Target, a bacterial DUF3303 domain-containing protein: MLFLIYWELNEETDALARLQAAEKLTAAELFPPQNVEVIRFDASPDLWGVTIVEANDVESIANVINSWRIACPGIFKSTKISPARPVQEAMASAAEMIKKLS

Starting minibinder: SREKEARYIAKTQEILGITEDEVKELGKLDDEGFSKLAKKLFKRYLKRKGIDPDELLKENPRKFETYFNLYAFHAKWLVNLYQAYVNQ

Modelled complex:
Amino acid sequence: MLFLIYWELNEETDALARLQAAEKLTAAELFPPQNVEVIRFDASPDLWGVTIVEANDVESIANVINSWRIACPGIFKSTKISPARPVQEAMASAAEMIKKLS
Amino acid sequence: SREKEARYIAKTQEILGITEDEVKELGKLDDEGFSKLAKKLFKRYLKRKGIDPDELLKENPRKFETYFNLYAFHAKWLVNLYQAYVNQ
Repeated sequence: MLFLIYWELNEETDALARLQAAEKLTAAELFPPQNVEVIRFDASPDLWGVTIVEANDVESIANVINSWRIACPGIFKSTKISPARPVQEAMASAAEMIKKLS
Repeated sequence: SREKEARYIAKTQEILGITEDEVKELGKLDDEGFSKLAKKLFKRYLKRKGIDPDELLKENPRKFETYFNLYAFHAKWLVNLYQAYVNQ
């Protein structure tokens, strides 16, 4: 199942603490976790980014986000997690519903 | 303060394994050049951590790219911090 993850870093969090958290999580093999396949990992110039993953459930994504919060308290200003599907599949499903309602 | 900023820069360089000359070089490069040099530095970083970068790339290319993206993000942060520091 495809998931979209929006993340925004808290600019008040110590940038060195974020780097140290990244090093700890990778050394512990908590990022990326084995049950989450990272497809995209993109950062904007404005301390926010989007990560696109394949995973079996939202709990796996929540655990990734929480591992960062534990390693670096206050790291995120906000996060948003949503399941997603290809836009062509969404459009096909919508077109079929419209046909059935006509 | 400048003294706090200098300590942050020095510590970040130590963690990433990037020399001052390499920070200066990274700051002069376009995005493609930055990515190429950052990947070279990332492979050196992995070797220092006891990780064979060629073996990691072969066995788990997505893990390699995820770790590289994380490393490059912090390398860019270091360049920006250094440039702000020297331009004060």

All structures and binding effects described here were predicted, and none were measured.

The first trial, N69→D, presumably made the binder far inferior to the starting design at binding the target. Binder N69 had rested against target F41, and the variant could not be placed reliably. A negative charge may have been costly to bury beside that aromatic ring. The starting design remained the current lead.

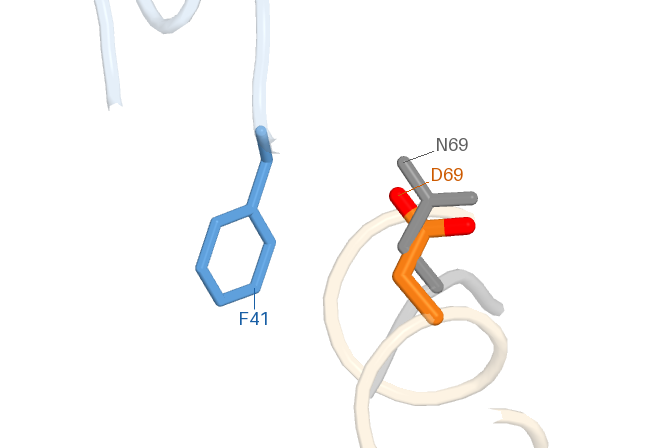
N69→D beside target F41, with the old side chain in gray, the new one in orange and target residues in blue. Throughout, dashed lines are the polar contacts of just the one model drawn; the discussion ignores those that don't recur across predictions.

Between the current lead and the W77→M variant, the better predicted binder was the lead. Binder W77 had touched target A15, while the variant's binding mode was uncertain. Methionine perhaps gave up the ring's broad surface without offering another interaction in return.

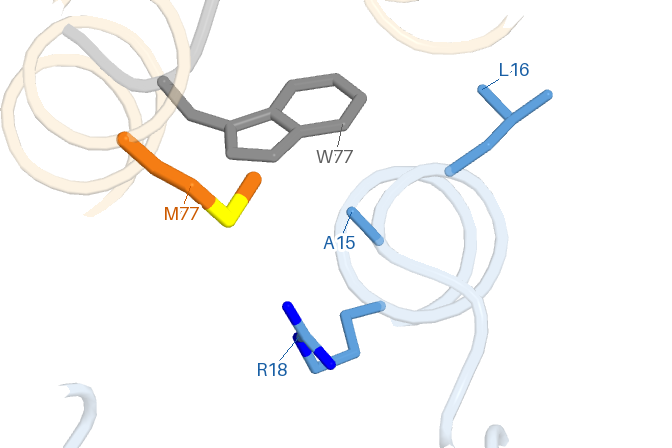
W77→M with target A15, L16 and R18.

T66→A was predicted to impair binding severely. Binder T66 had nestled against F31 and P32 in a target loop. No dependable complex emerged with alanine, which was probably too short to fill that space.

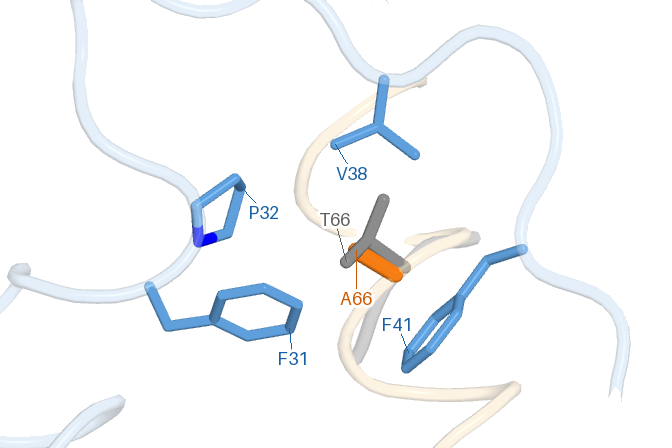
T66→A, overlaid on the earlier design's pose, with target F31, P32, V38 and F41.

The R62→V variant's modelled grip on the target was much looser than before. Binder R62 had lain along target E37 and formed a salt bridge with it. Valine has neither the reach nor the charge for that pairing, which may be why the variant found no clear position.

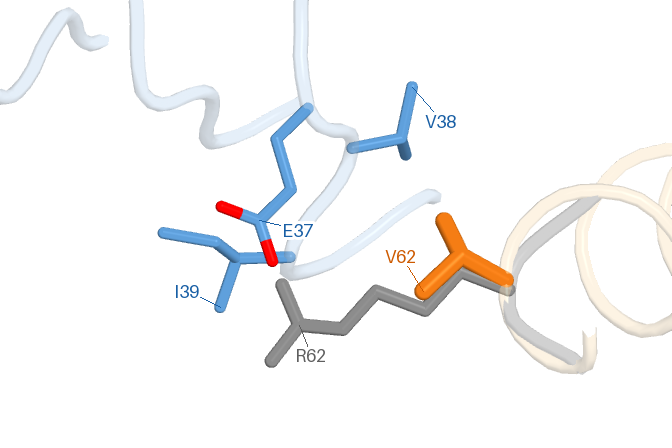
R62→V, overlaid on the earlier design's pose, with target E37, V38 and I39.

K49→Y, set against the current lead, was computed to bind far more weakly. K49, on binder helix 3, had made a salt bridge with target E23. The variant's placement was unresolved, but a bulky neutral ring was likely a poor substitute for the positive charge.

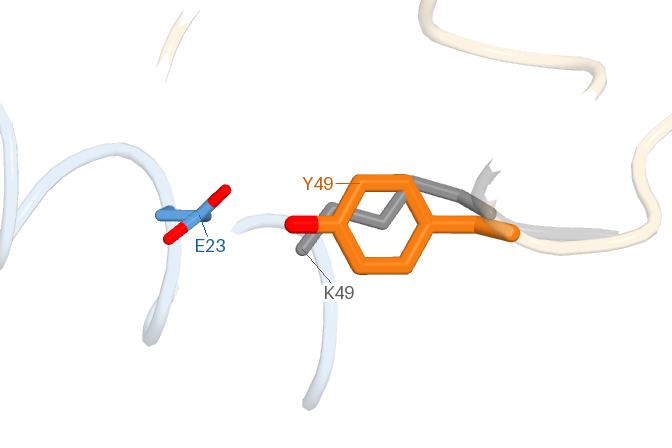
K49→Y, overlaid on the earlier design's pose, with target E23.

For Y67→H, the prediction was impaired binding. Binder Y67 had contacted target T26 and P32 and hydrogen-bonded to the T26 backbone. The smaller histidine may have fallen short of these partners, though its complex was too uncertain to tell.

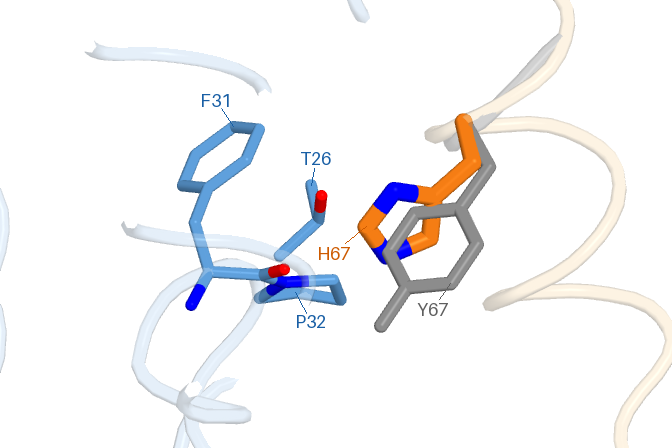
Y67→H, overlaid on the earlier design's pose, with target T26, F31 and P32.

In terms of binding, H74→V was expected to leave the design far inferior to the current lead. Binder H74 had leaned on R18 and L19 in a target helix. The variant had no convincing docked arrangement. Valine's short, branched side chain possibly cost both reach and helix stability.

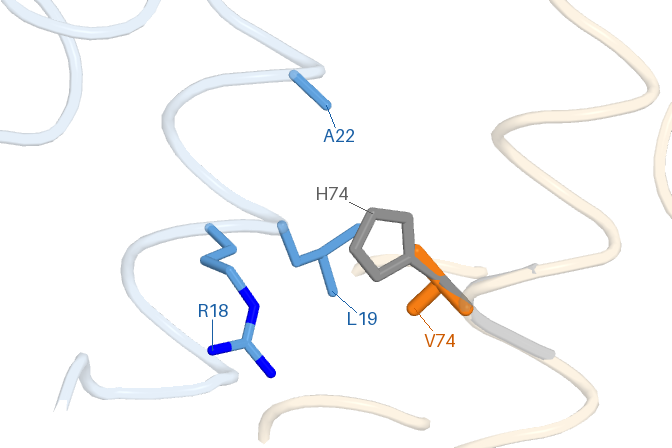
H74→V, overlaid on the earlier design's pose, with target R18, L19 and A22.

Of the current lead and the L70→M variant, the better modelled binder was the lead, by a wide margin. Binder L70 had sat among target A22, F31, F41 and W68. Methionine is also hydrophobic, and without a trustworthy structure for the variant, the contacts did not explain the loss.

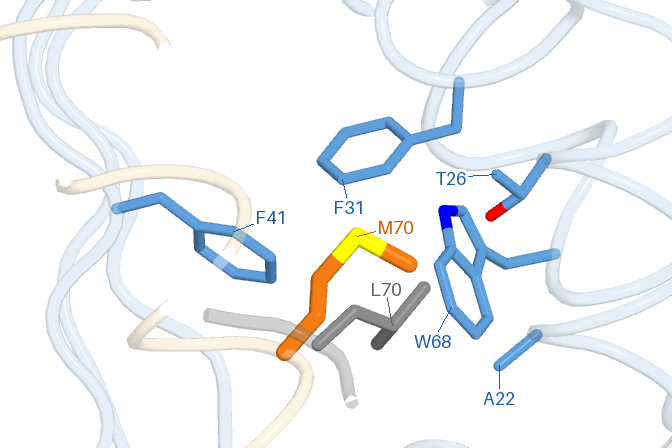
L70→M with target A22, T26, F31, F41 and W68.

K11→S made no appreciable difference to predicted binding. Both lysine and serine at this binder position touched target L16, suggesting that the contact needed neither length nor charge. The starting design was still the current lead, with no replacement so far retained.

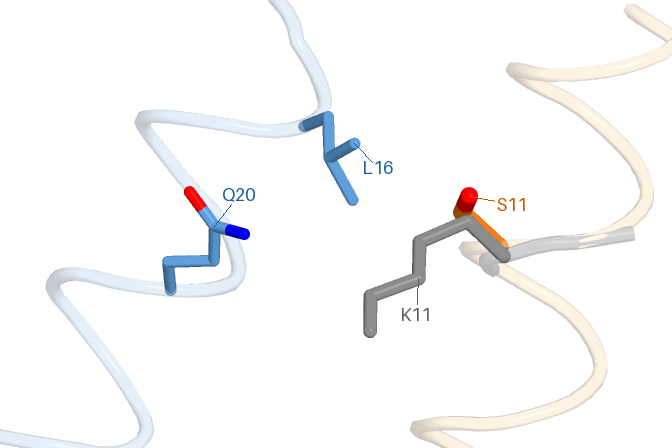
K11→S with target L16 and Q20.

The Y8→D variant's computed hold on the target was much tighter than before. Binder Y8 had rested on target D14 and hydrogen-bonded to it, whereas D8 touched target L16 and sat near the like charge of D14. Elsewhere, binder K4 gained a salt bridge to target D14, and binder K63 lost one to target E29.

Neighbouring acids normally repel, so the contacts explained this result only in part. Removing the large ring may have let binder helix 1 settle more favorably and brought K4 into play. This variant became the current lead.

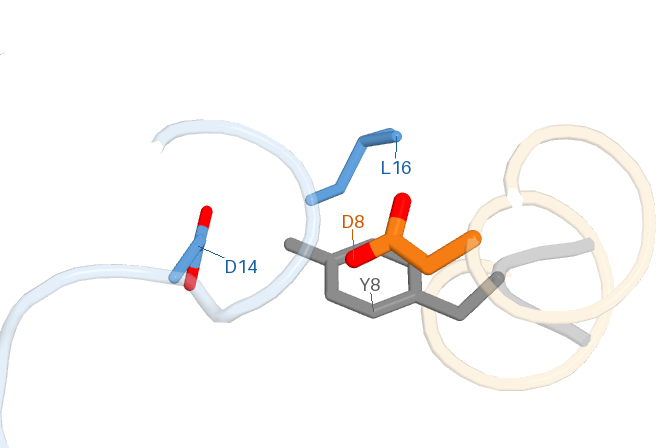
Y8→D with target D14 and L16.

T12→M, compared with the current lead, gave stronger predicted binding. Binder T12 had reached only target L19, while M12 spread across target A15, L16 and L19. The longer, flexible side chain seemed to cover this hydrophobic helix face more fully. The replacement was carried forward alongside Y8→D.

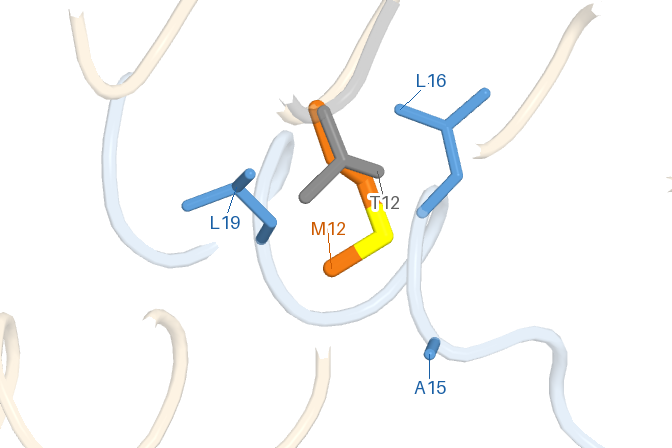
T12→M with target A15, L16 and L19.

For L70→H, modelling indicated essentially unaltered binding. Histidine kept leucine's contacts with target F31 and F41 but lost those with A22 and W68. Binder Y67 picked up target F31 and binder F73 picked up target W7 and F41, while binder T66 let go of target P32.

These shifts may have balanced out. They did not show why histidine fared better than methionine, which had been tried on a different lead. L70 was kept.

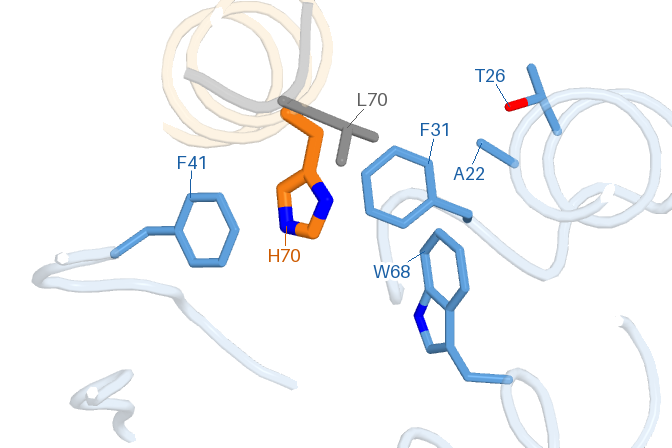
L70→H with target A22, T26, F31, F41 and W68.

F73→Y presumably left the design on par with the current lead in binding. Either ring lay against L9 and A43 on the target's strands, so the added hydroxyl appeared to be tolerated without contributing. The replacement was not taken up.

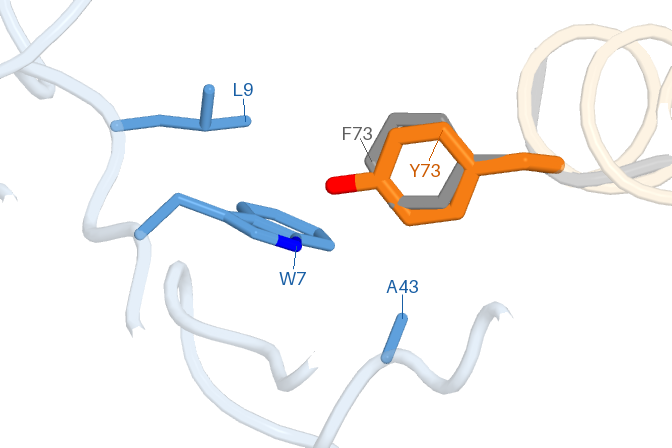
F73→Y with target W7, L9 and A43.

The W77→E variant's predicted grip was tighter than before. In the current lead, binder W77 had touched target A15 and L47. E77 kept the A15 contact, gave up L47 and formed a salt bridge with target R18, while binder H74 gained a contact with target A22. The charge pair plausibly more than repaid the loss of the ring, something neutral methionine could not offer. W77→E joined the lead.

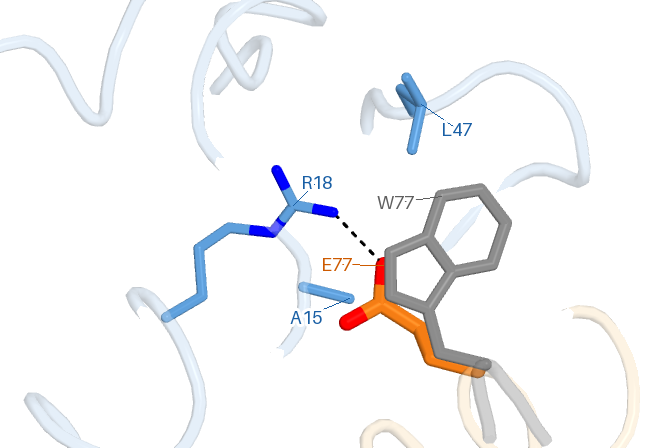
W77→E with target A15, R18 and L47.

Between the current lead and the N69→L variant, neither was clearly the better computed binder. Leucine met target F41 just as asparagine had. Read together with N69→D, this trial suggested that the site accepted neutral side chains, polar or not, more readily than an acid. Binder N69 stayed.

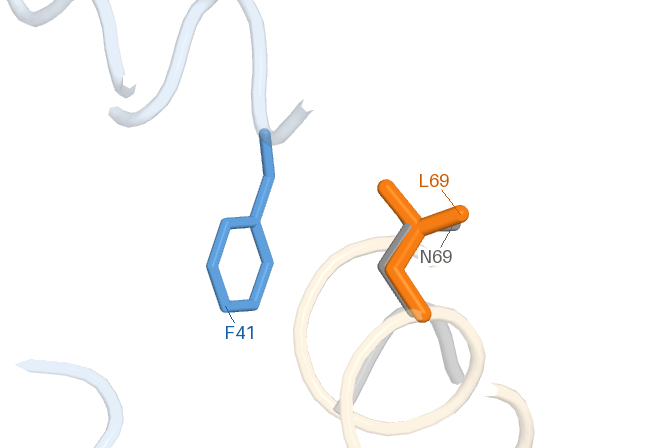
N69→L with target F41.

S35→D was about equivalent to the current lead in expected binding. Neither serine nor aspartate at this spot on binder helix 3 made lasting contact with the target, which probably accounted for the indifference. The lead was unchanged.

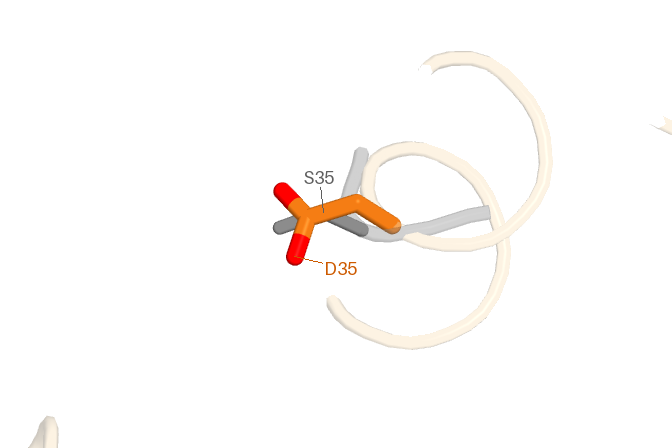
S35→D, with no target residue near enough to be drawn.

The best design overall carried Y8→D/T12→M/W77→E and was predicted to bind far better than the start, with a confidently modelled interface.

Its sequence: SREKEARDIAKMQEILGITEDEVKELGKLDDEGFSKLAKKLFKRYLKRKGIDPDELLKENPRKFETYFNLYAFHAKELVNLYQAYVNQ

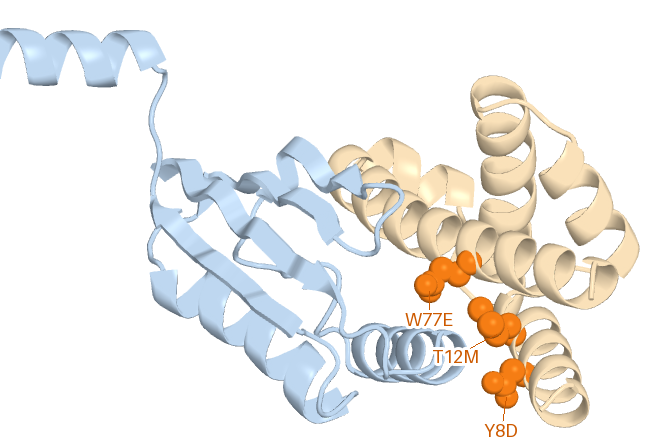
The whole final complex, with the target in pale blue, the binder in pale orange and the Y8→D/T12→M/W77→E side chains as orange spheres.

The predictions favored a binder whose helix 5 covered the target's nonpolar surface. That meant threonine at 66 against target F31 and P32, tyrosine at 67 against target T26 and P32, and histidine at 74 along target R18 and L19. Binder position 69 suited a neutral side chain, 70 leucine or histidine, and 73 phenylalanine or tyrosine. On helix 1, they favored a long hydrophobic residue at 12, joining binder I15 and L16 around target L19, and aspartate over tyrosine at 8.

Around this core, they favored complementary charges: binder K4, K49, R62 and E77 facing target D14, E23, E37 and R18, respectively. Binder positions 11 and 35 tolerated the replacements tried. The changes to avoid, according to the predictions, were an acid at 69, methionine at 70 or 77, smaller side chains at 66, 67 or 74, and loss of the long, positively charged residues at 49 and 62.